# Fitting a nanobody to a phosphatase-like domain

The surface this nanobody covers is made mostly of loops. One is rich in acidic residues, another presents a leucine between two threonines, and a third carries an arginine, while a helix adds a phenylalanine. The target is a beta-lactamase hydrolase-like protein from Pseudomonadota that contains a phosphatase-like domain, and the sequence shown may be just one domain of it.

Target sequence: MTALLELTDTLSMAGQIQPADVAQLAAAGYETIICNRPDDEEPHQPSMDSIEEACAEAGVTFVRYPVTALTFPGDDLAAMDDAMNSGKKTLAYCRSGARSTNLWVATLAGEERQAAAVRAQQLGIPLSFVMQLG

Starting nanobody: ELQLVESGGGLVQAGGSLTVSCAASGDISGVSLMGWSRQAPGKERELVAEIFGTGRANYADTVKGRFTISRDNAKNTLYLQMNSLKPEDTAMYYCAAVTPSGIDPVLHWGQGTQVTVSG

Predicted starting complex, target first:
């Protein structure tokens, strides 16, 4: 299973997960899994459908919010704020975790965004996508 | 550095068709994502279409069924075929490419080509 990096007490990020990882995440207490990666980005990439099916079997809520460098931050950032910042134990994933981390920073404003940016830097995650928003 | 040059823009009547092209300065066979965005006067730039290296394409709802994105890796060229054009499609059309760089992808933009739909 891909390494998890904690952004907050309740939010973690990761690179691409596999359907088989979902049962372990459920056992660890994750209630929500968010996918920020479009299907068919790379060969042999698990589909969102396959991850969603595993989530349904494990009783985990699956949230689809795919973005690319050309579509960031998507068209419903309020939905990402609700999903990422709910207080429920949540994992967000994309190819490497960078898009998911940048989306999280983008959901926040003011001092909270500044603190989130510091956390991302501590974890070694570049904020190139957020920087493009200006 | 990858450079992108758009061409094929012009004036076309409503209902007409036009193909815009984007020539890349280097090999695009390894480019993970390419796309077209557009910007009309007084509006923000918006995605029109994007295509992954796998060939999977996505389109904005406003152009689905009318526009087709394709890439020819042998010619290092990205295309946008635009059919059933409407005055609302009038905009500067920009080519984009995203090159992989570990977890920090690099976004390249062209200078744009003007498409004007009259009538």
């Amino acid at each position: 299973m891909t390494a998890l990096l904690e952004l907050t007490d309740t939010l973690s990020m990761a690179g691409q997960i596999q359907p088989a990882d979902v049962a372990q995440l459920a056992a660890a207490g994750y209630e929500t899994i968010i996918c920020n990666r479009p299907d068919d980005e790379e060969p042999h990439q698990p589909s969102m459908d396959s991850i969603e099916e595993a989530c349904a079997e494990a009783g985990v809520t699956f949230v689809r919010y795919p973005v690319t460098a050309l579509t960031f931050p998507g068209d419903d950032l309020a939905a990402m704020d609700d999903a990422m910042n709910s207080g429920k134990k949540t994992l967000a994933y994309c190819r490497s975790g960078a898009r998911s981390t940048n989306l999280w920073v983008a959901t926040l404003a003011g001092e909270e965004r500044q603190a989130a940016a510091v956390r991302a830097q501590q974890l070694g995650i570049p904020l190139s996508f957020v920087m493009q928003l200006g | 550095e990858l450079q992108l040059v758009e061409s094929g823009g012009g004036l076309v009547q409503a209902g007409g068709s036009l193909t815009v092209s984007c020539a890349a300065s280097g090999d695009i066979s390894g480019v993970s994502l390419m796309g077209w965005s557009r910007q009309a006067p007084g509006k923000e730039r918006e995605l029109v279409a994007e295509i992954f290296g796998t060939g999977r394409a996505n389109y904005a709802d406003t152009v689905k069924g009318r526009f087709t994105i394709s890439r020819d890796n042998a010619k290092n060229t990205l295309y946008l075929q635009m059919n059933s054009l409407k005055p609302e499609d009038t905009a500067m059309y920009y080519c984009a490419a995203v090159t992989p760089s570990g977890i920090d992808p690099v976004l390249h933009w062209g200078q744009g080509t003007q498409v004007t739909v009259s009538g």

All structures and binding changes here come from a computational model that predicts and scores interfaces, and none is measured. Numbering runs sequentially along each chain and follows no antibody scheme. CDR1, CDR2 and CDR3 are the nanobody's binding loops, and each round edits the parent, the best design so far.

## Round 1: E50S

Problem: What happens when E50S shortens a CDR2 glutamate to serine?

Solution: Predicted affinity decreases sharply, so the parent stays. Binder Glu50 hydrogen-bonds to target Thr68 and rests against it. Serine may be too short to reach that loop, though the variant has no reliable pose to inspect.

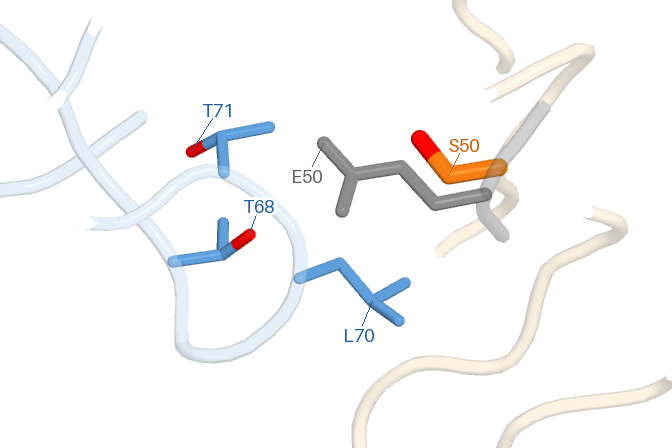
E50S near target Thr68, Leu70 and Thr71, with the old side chain gray, the new one orange and target residues blue. In every panel, a dashed line is a polar contact in that particular model; the text goes by what most predictions agree on, which may be fewer bonds.

## Round 2: E50H

Problem: How does E50H, with a larger polar side chain, fare at the same position?

Solution: It comes out far behind in the prediction and is dropped. The model cannot place this binder confidently. Histidine can form hydrogen bonds, but its ring may fit beside target Thr68 less well than flexible glutamate.

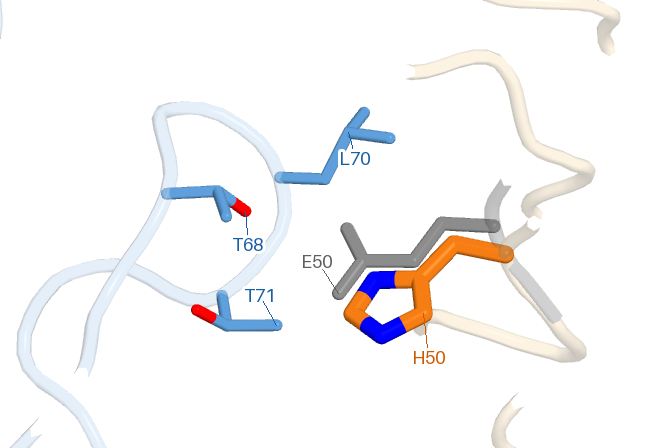
E50H beside target Thr68, Leu70 and Thr71.

## Round 3: P105L

Problem: What does P105L, proline to leucine in CDR3, do?

Solution: Predicted affinity increases, and this variant becomes the parent. Leucine lies against target Phe129, as proline did. Binder Ile103 and Asp104 gain backbone hydrogen bonds to target Arg95, and binder Leu107 reaches target Leu70, although binder Thr54 leaves target Glu42. Removing proline's constraint may let the loop settle more favorably.

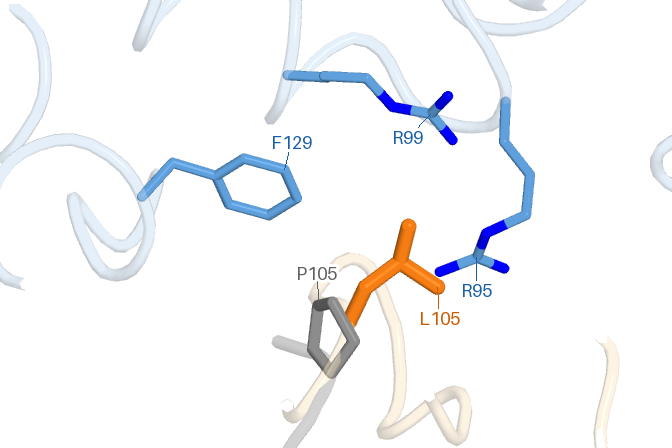
P105L with target Arg95, Arg99 and Phe129.

## Round 4: F52Y, R56Y, P100M, I103V

Problem: How do F52Y and R56Y in CDR2 combine with P100M and I103V in CDR3?

Solution: The set is far inferior by the score and is discarded. Binder Tyr52 loses target Thr68, while binder Tyr56 gives up the salt bridge to target Asp40 and a hydrogen bond to the target's Asp39 backbone. Binder Met100 leans on target Arg95, but binder positions 103 and 104 lose their backbone bonds to it. The lost polar contacts plausibly outweigh the added packing.

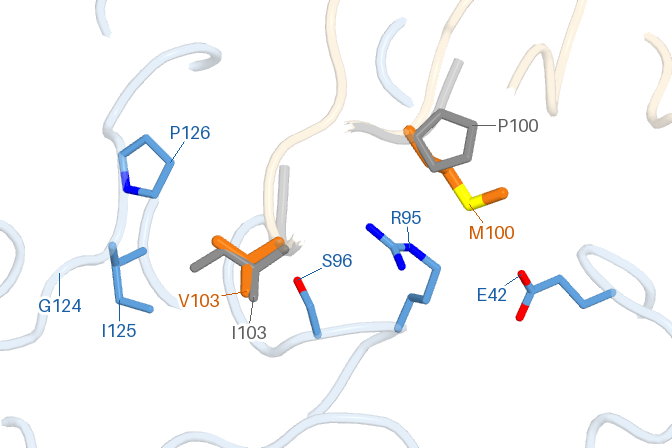
I103V and P100M near target Arg95, Ser96 and Pro126.

## Round 5: F52K

Problem: What follows when F52K puts a positive charge in CDR2?

Solution: The edit is predicted to be very harmful and is not kept. Binder Phe52 spreads across target Pro38, Glu41 and Thr68. Lysine instead touches target Asp40 and hydrogen-bonds to the target's Asp39 backbone, a bond that binder Arg56 loses. Even beside acidic residues, a broad ring seems more useful here than an opposite charge.

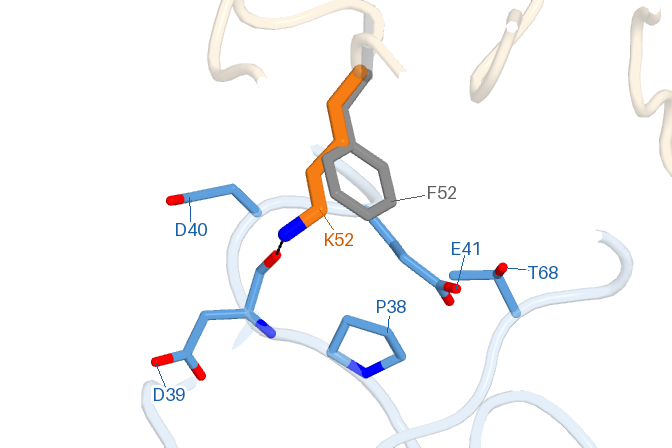
F52K beside target Pro38, Asp39, Asp40, Glu41 and Thr68.

## Round 6: S32Y, V98L

Problem: What comes of enlarging two side chains, with S32Y in CDR1 and V98L in CDR3?

Solution: The pair falls far behind in the prediction, leaving the parent in place. Binder Ser32 only grazes target Glu41, and binder Val98 sits against target Ala69. Crowding is possible, but no dependable pose emerges to show it.

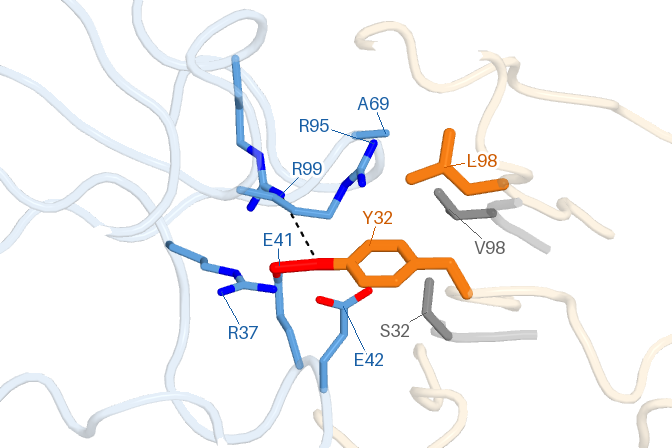
S32Y and V98L with target Glu41, Ala69 and Arg95.

## Round 7: S32D, F52W

Problem: How does the binder respond to an acid in CDR1, S32D, and a bigger ring in CDR2, F52W?

Solution: Predicted affinity decreases greatly, and neither edit is kept. Binder Trp52 retains phenylalanine's partners, while binder Asp32 makes no lasting contact. Binder Thr54 leaves target Asp40, and binder Ile103 and Asp104 lose backbone bonds to target Arg95. Either ring bulk or repulsion from the target's acidic loop could be responsible.

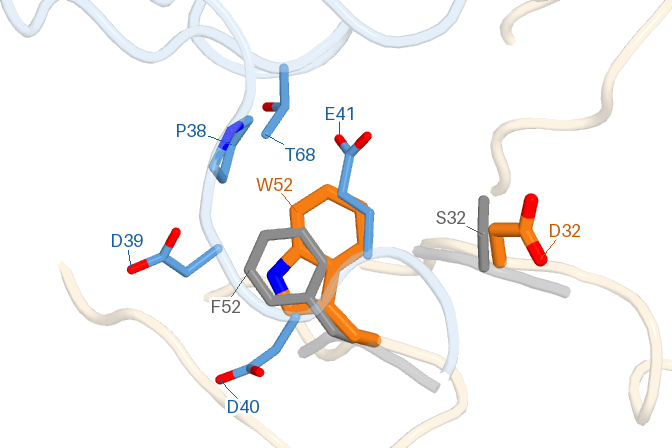
F52W and S32D near target Pro38, Asp40, Glu41 and Thr68.

## Round 8: E50H, R56H, A96Y, L107V

Problem: What results from E50H and R56H in CDR2, plus A96Y and L107V in CDR3?

Solution: By the score, this variant is far inferior, and it is set aside. Its placement is uncertain. In the parent, binder Glu50 and Arg56 hold target Thr68 and Asp40, while binder Ala96 and Leu107 meet target Leu70. E50H was already costly alone, so little can be concluded about the other edits.

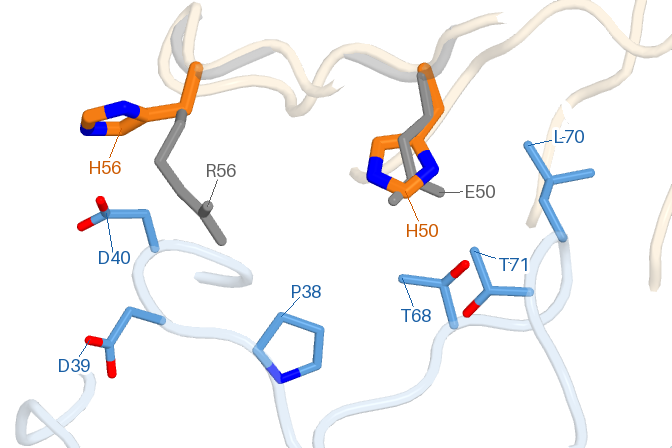
E50H and R56H laid onto the parent's pose, near target Asp40 and Thr68.

## Round 9: I103V

Problem: What does I103V, trimming one carbon in CDR3, do alone?

Solution: It is predicted to be harmless, with about the same score, and the parent stays. Valine keeps the backbone bonds to target Arg95 and Ser96 and still nestles against target Ser96 and Pro126. Isoleucine's extra carbon appears dispensable, which suggests that round 4's loss involved the other edits.

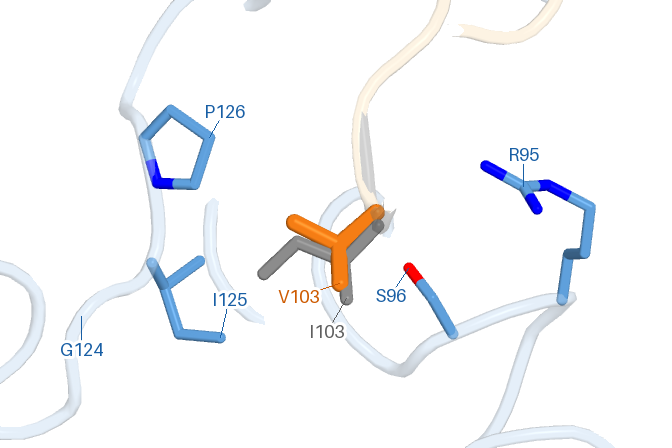
I103V with target Arg95, Ser96 and Pro126.

## Round 10: F52G, R56H

Problem: Where do F52G and R56H, both in CDR2, leave the design?

Solution: It comes out behind in the prediction and is not carried forward. Neither new residue holds steadily to the target, so the ring packing and the salt bridge to target Asp40 disappear. Binder Leu105 picks up target Arg99, apparently too little to compensate.

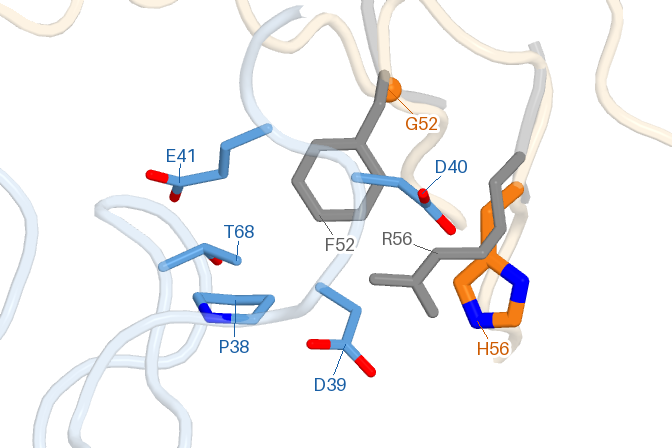
F52G and R56H beside target Pro38, Asp40, Glu41 and Thr68.

## Round 11: L33T, G35Q, G102S, D104N

Problem: What is the effect of L33T and G35Q in CDR1 with G102S and D104N in CDR3?

Solution: Together they are predicted to be very harmful, and the parent remains. No trustworthy pose results, so the cause is unresolved. In the parent, binder Leu33 covers target Thr68 and Leu70, and binder Gly35 brushes that leucine. Binder Gly102 and Asp104 bond to target Arg95 through their backbones, so the edits could disturb two separate patches.

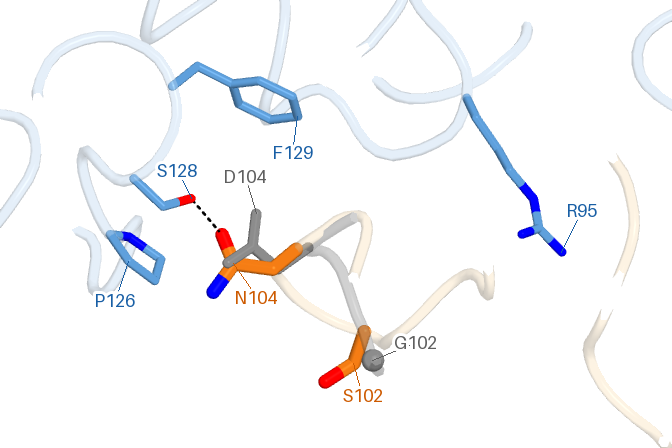
D104N and G102S near target Arg95, Pro126 and Ser128.

## Round 12: D104F

Problem: What if D104F exchanges a CDR3 acid for an aromatic ring?

Solution: Predicted affinity decreases steeply, so aspartate stays. Phenylalanine still touches target Pro126, but the hydrogen bond to target Ser128 and the backbone bond to target Arg95 vanish. Neighboring binder Ile103 also loses its contacts with target Arg95 and Pro126. The position seems suited to a small hydrogen-bond acceptor.

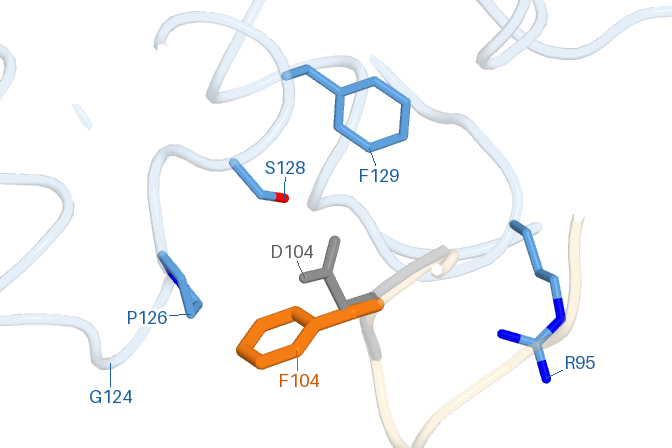
D104F with target Arg95, Pro126 and Ser128.

## Round 13: E50Y, L105Y

Problem: How do two tyrosines fare, E50Y in CDR2 and L105Y in CDR3?

Solution: The pair is superior by the score and gives the new parent. Binder Tyr50 trades the hydrogen bond to target Thr68 for packing against target Leu70 and Thr71, so that bond is not indispensable. Binder Tyr105 keeps target Phe129, reaches target Arg99 and hydrogen-bonds to target Glu41 and Arg95. Its reach and hydroxyl may help, but neither edit is tested alone.

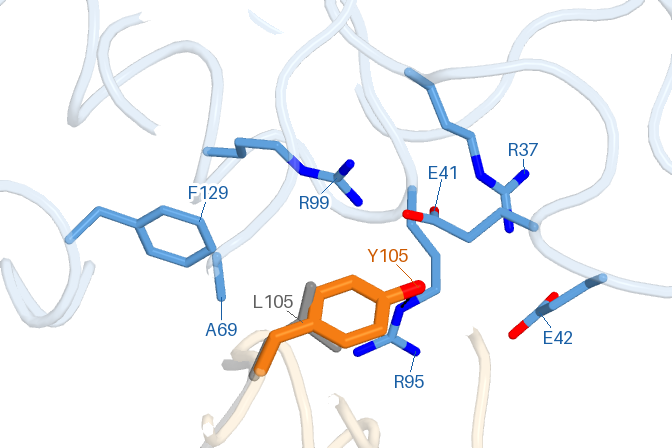
L105Y among target Glu41, Arg95, Arg99 and Phe129.

## Round 14: S32G, Y50E, P100E, Y105F

Problem: What happens with S32G in CDR1, the reversal Y50E in CDR2, and P100E and Y105F in CDR3?

Solution: This combination comes out ahead in the prediction and becomes the parent. Binder Glu50 regains its bond to target Thr68, and binder Glu100 forms a salt bridge with target Arg95, despite the like charge of target Glu42 nearby.

Without the hydroxyl, binder Phe105 loses tyrosine's hydrogen bonds and lies among target Ala69, Ser128, Phe129 and Gln132. Binder Gly32 has no stable contact. The salt bridge and reseated ring are plausible contributors, though their shares cannot be separated.

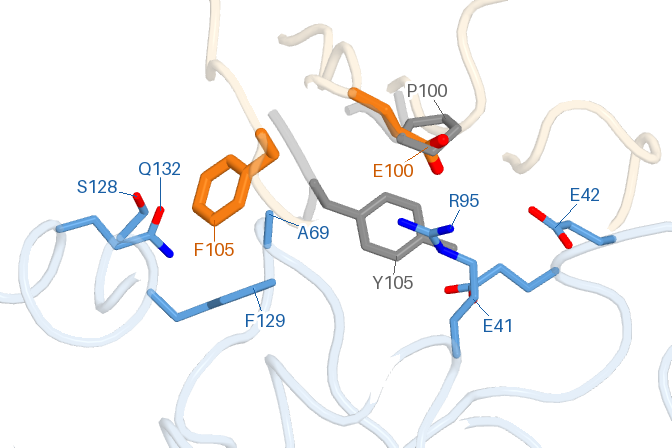
Y105F and P100E with target Glu42, Ala69, Arg95, Phe129 and Gln132.

## Round 15: E50L, F52Y, A96I, F105V

Problem: What do E50L and F52Y in CDR2 do alongside A96I and F105V in CDR3?

Solution: The variant is far inferior by the score and is dropped. With no convincing pose, explanations are tentative. Leucine cannot reproduce the hydrogen bond to target Thr68, isoleucine may crowd target Leu70, and valine offers target Phe129 less surface than a ring.

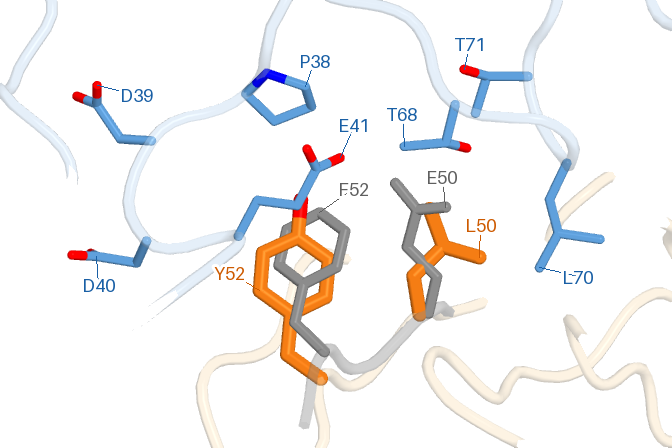
F52Y and E50L laid onto the parent's pose, near target Pro38, Thr68 and Leu70.

## Round 16: E50D, V98Y, E100A, D104T

Problem: How does E50D in CDR2 fare with V98Y, E100A and D104T in CDR3?

Solution: Predicted affinity decreases markedly, and the parent stands. The model finds no assured placement. Alanine cannot form the salt bridge to target Arg95, the bonds to target Thr68 and Ser128 may suffer, and tyrosine may be too bulky beside target Ala69 and Leu70.

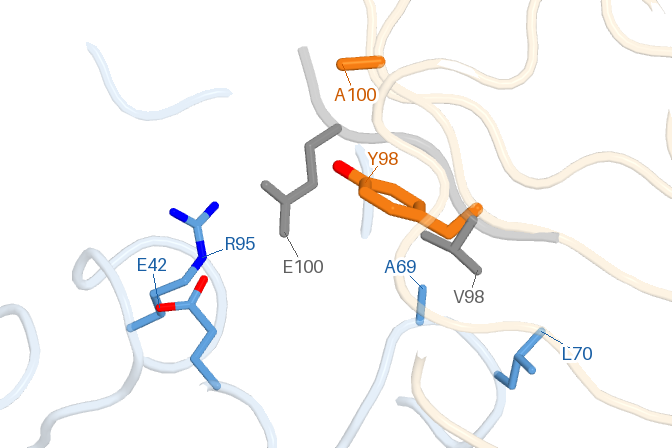
V98Y and E100A laid onto the parent's pose, near target Ala69, Leu70 and Arg95.

## Round 17: F52Y, L107H

Problem: What comes of adding polar groups through F52Y in CDR2 and L107H in CDR3?

Solution: The pair is predicted to be strongly harmful and is not kept. Binder Tyr52 retains the ring's partners and adds target Asp40. Where leucine only skimmed the surface, binder His107 hydrogen-bonds to target Gln132 and the target's Ala69 backbone. Binder Thr54 loses target Pro43, but the contacts do not explain so large a drop.

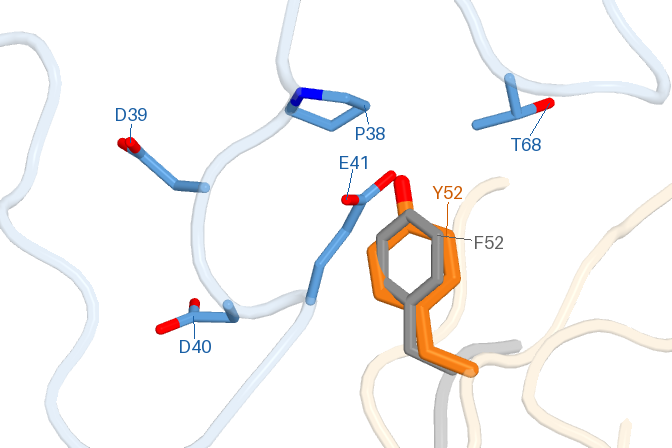
F52Y beside target Pro38, Asp40, Glu41 and Thr68.

## The final design

The best design comes from round 14 and is far superior to the start by the score. It carries S32G, P100E and P105F relative to the starting nanobody, and its interface is predicted with confidence.

Final sequence: ELQLVESGGGLVQAGGSLTVSCAASGDISGVGLMGWSRQAPGKERELVAEIFGTGRANYADTVKGRFTISRDNAKNTLYLQMNSLKPEDTAMYYCAAVTESGIDFVLHWGQGTQVTVSG

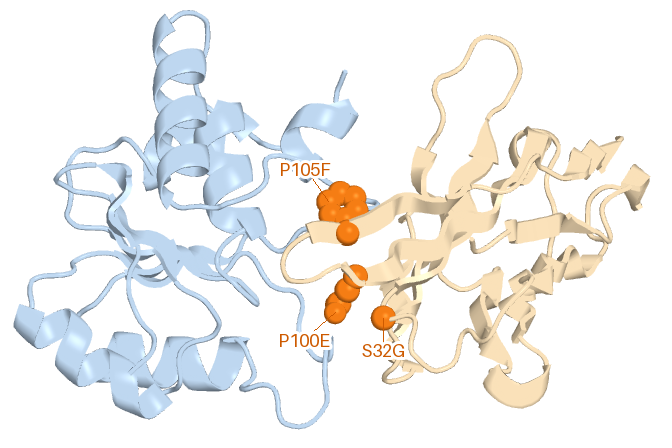
The final complex, with the target pale blue, the binder pale orange and side chains that differ from the start as orange spheres.

## What this target wants

At the target's acidic loop, the predictions favor binder Phe52 for broad packing and binder Arg56 for a salt bridge to target Asp40. Every variant replacing either falls behind, although only F52K is tested alone.

Around target Leu70, they favor keeping the binder's nonpolar Leu33, Leu47, Ala96, Val98 and Trp109. Combinations that enlarge binder position 96 or 98 all score poorly. Binder position 50 suits a glutamate bonded to target Thr68, and tyrosine is accommodated in one combination, whereas serine and histidine are best avoided.

In the binder's CDR3, the favored arrangement has Glu100 paired with target Arg95, isoleucine or valine at 103, and Asp104 bonded to target Ser128, where phenylalanine is a poor substitute. Binder position 105 changes in every improvement, and the predictions favor a large, mostly hydrophobic side chain there, lying against target Phe129.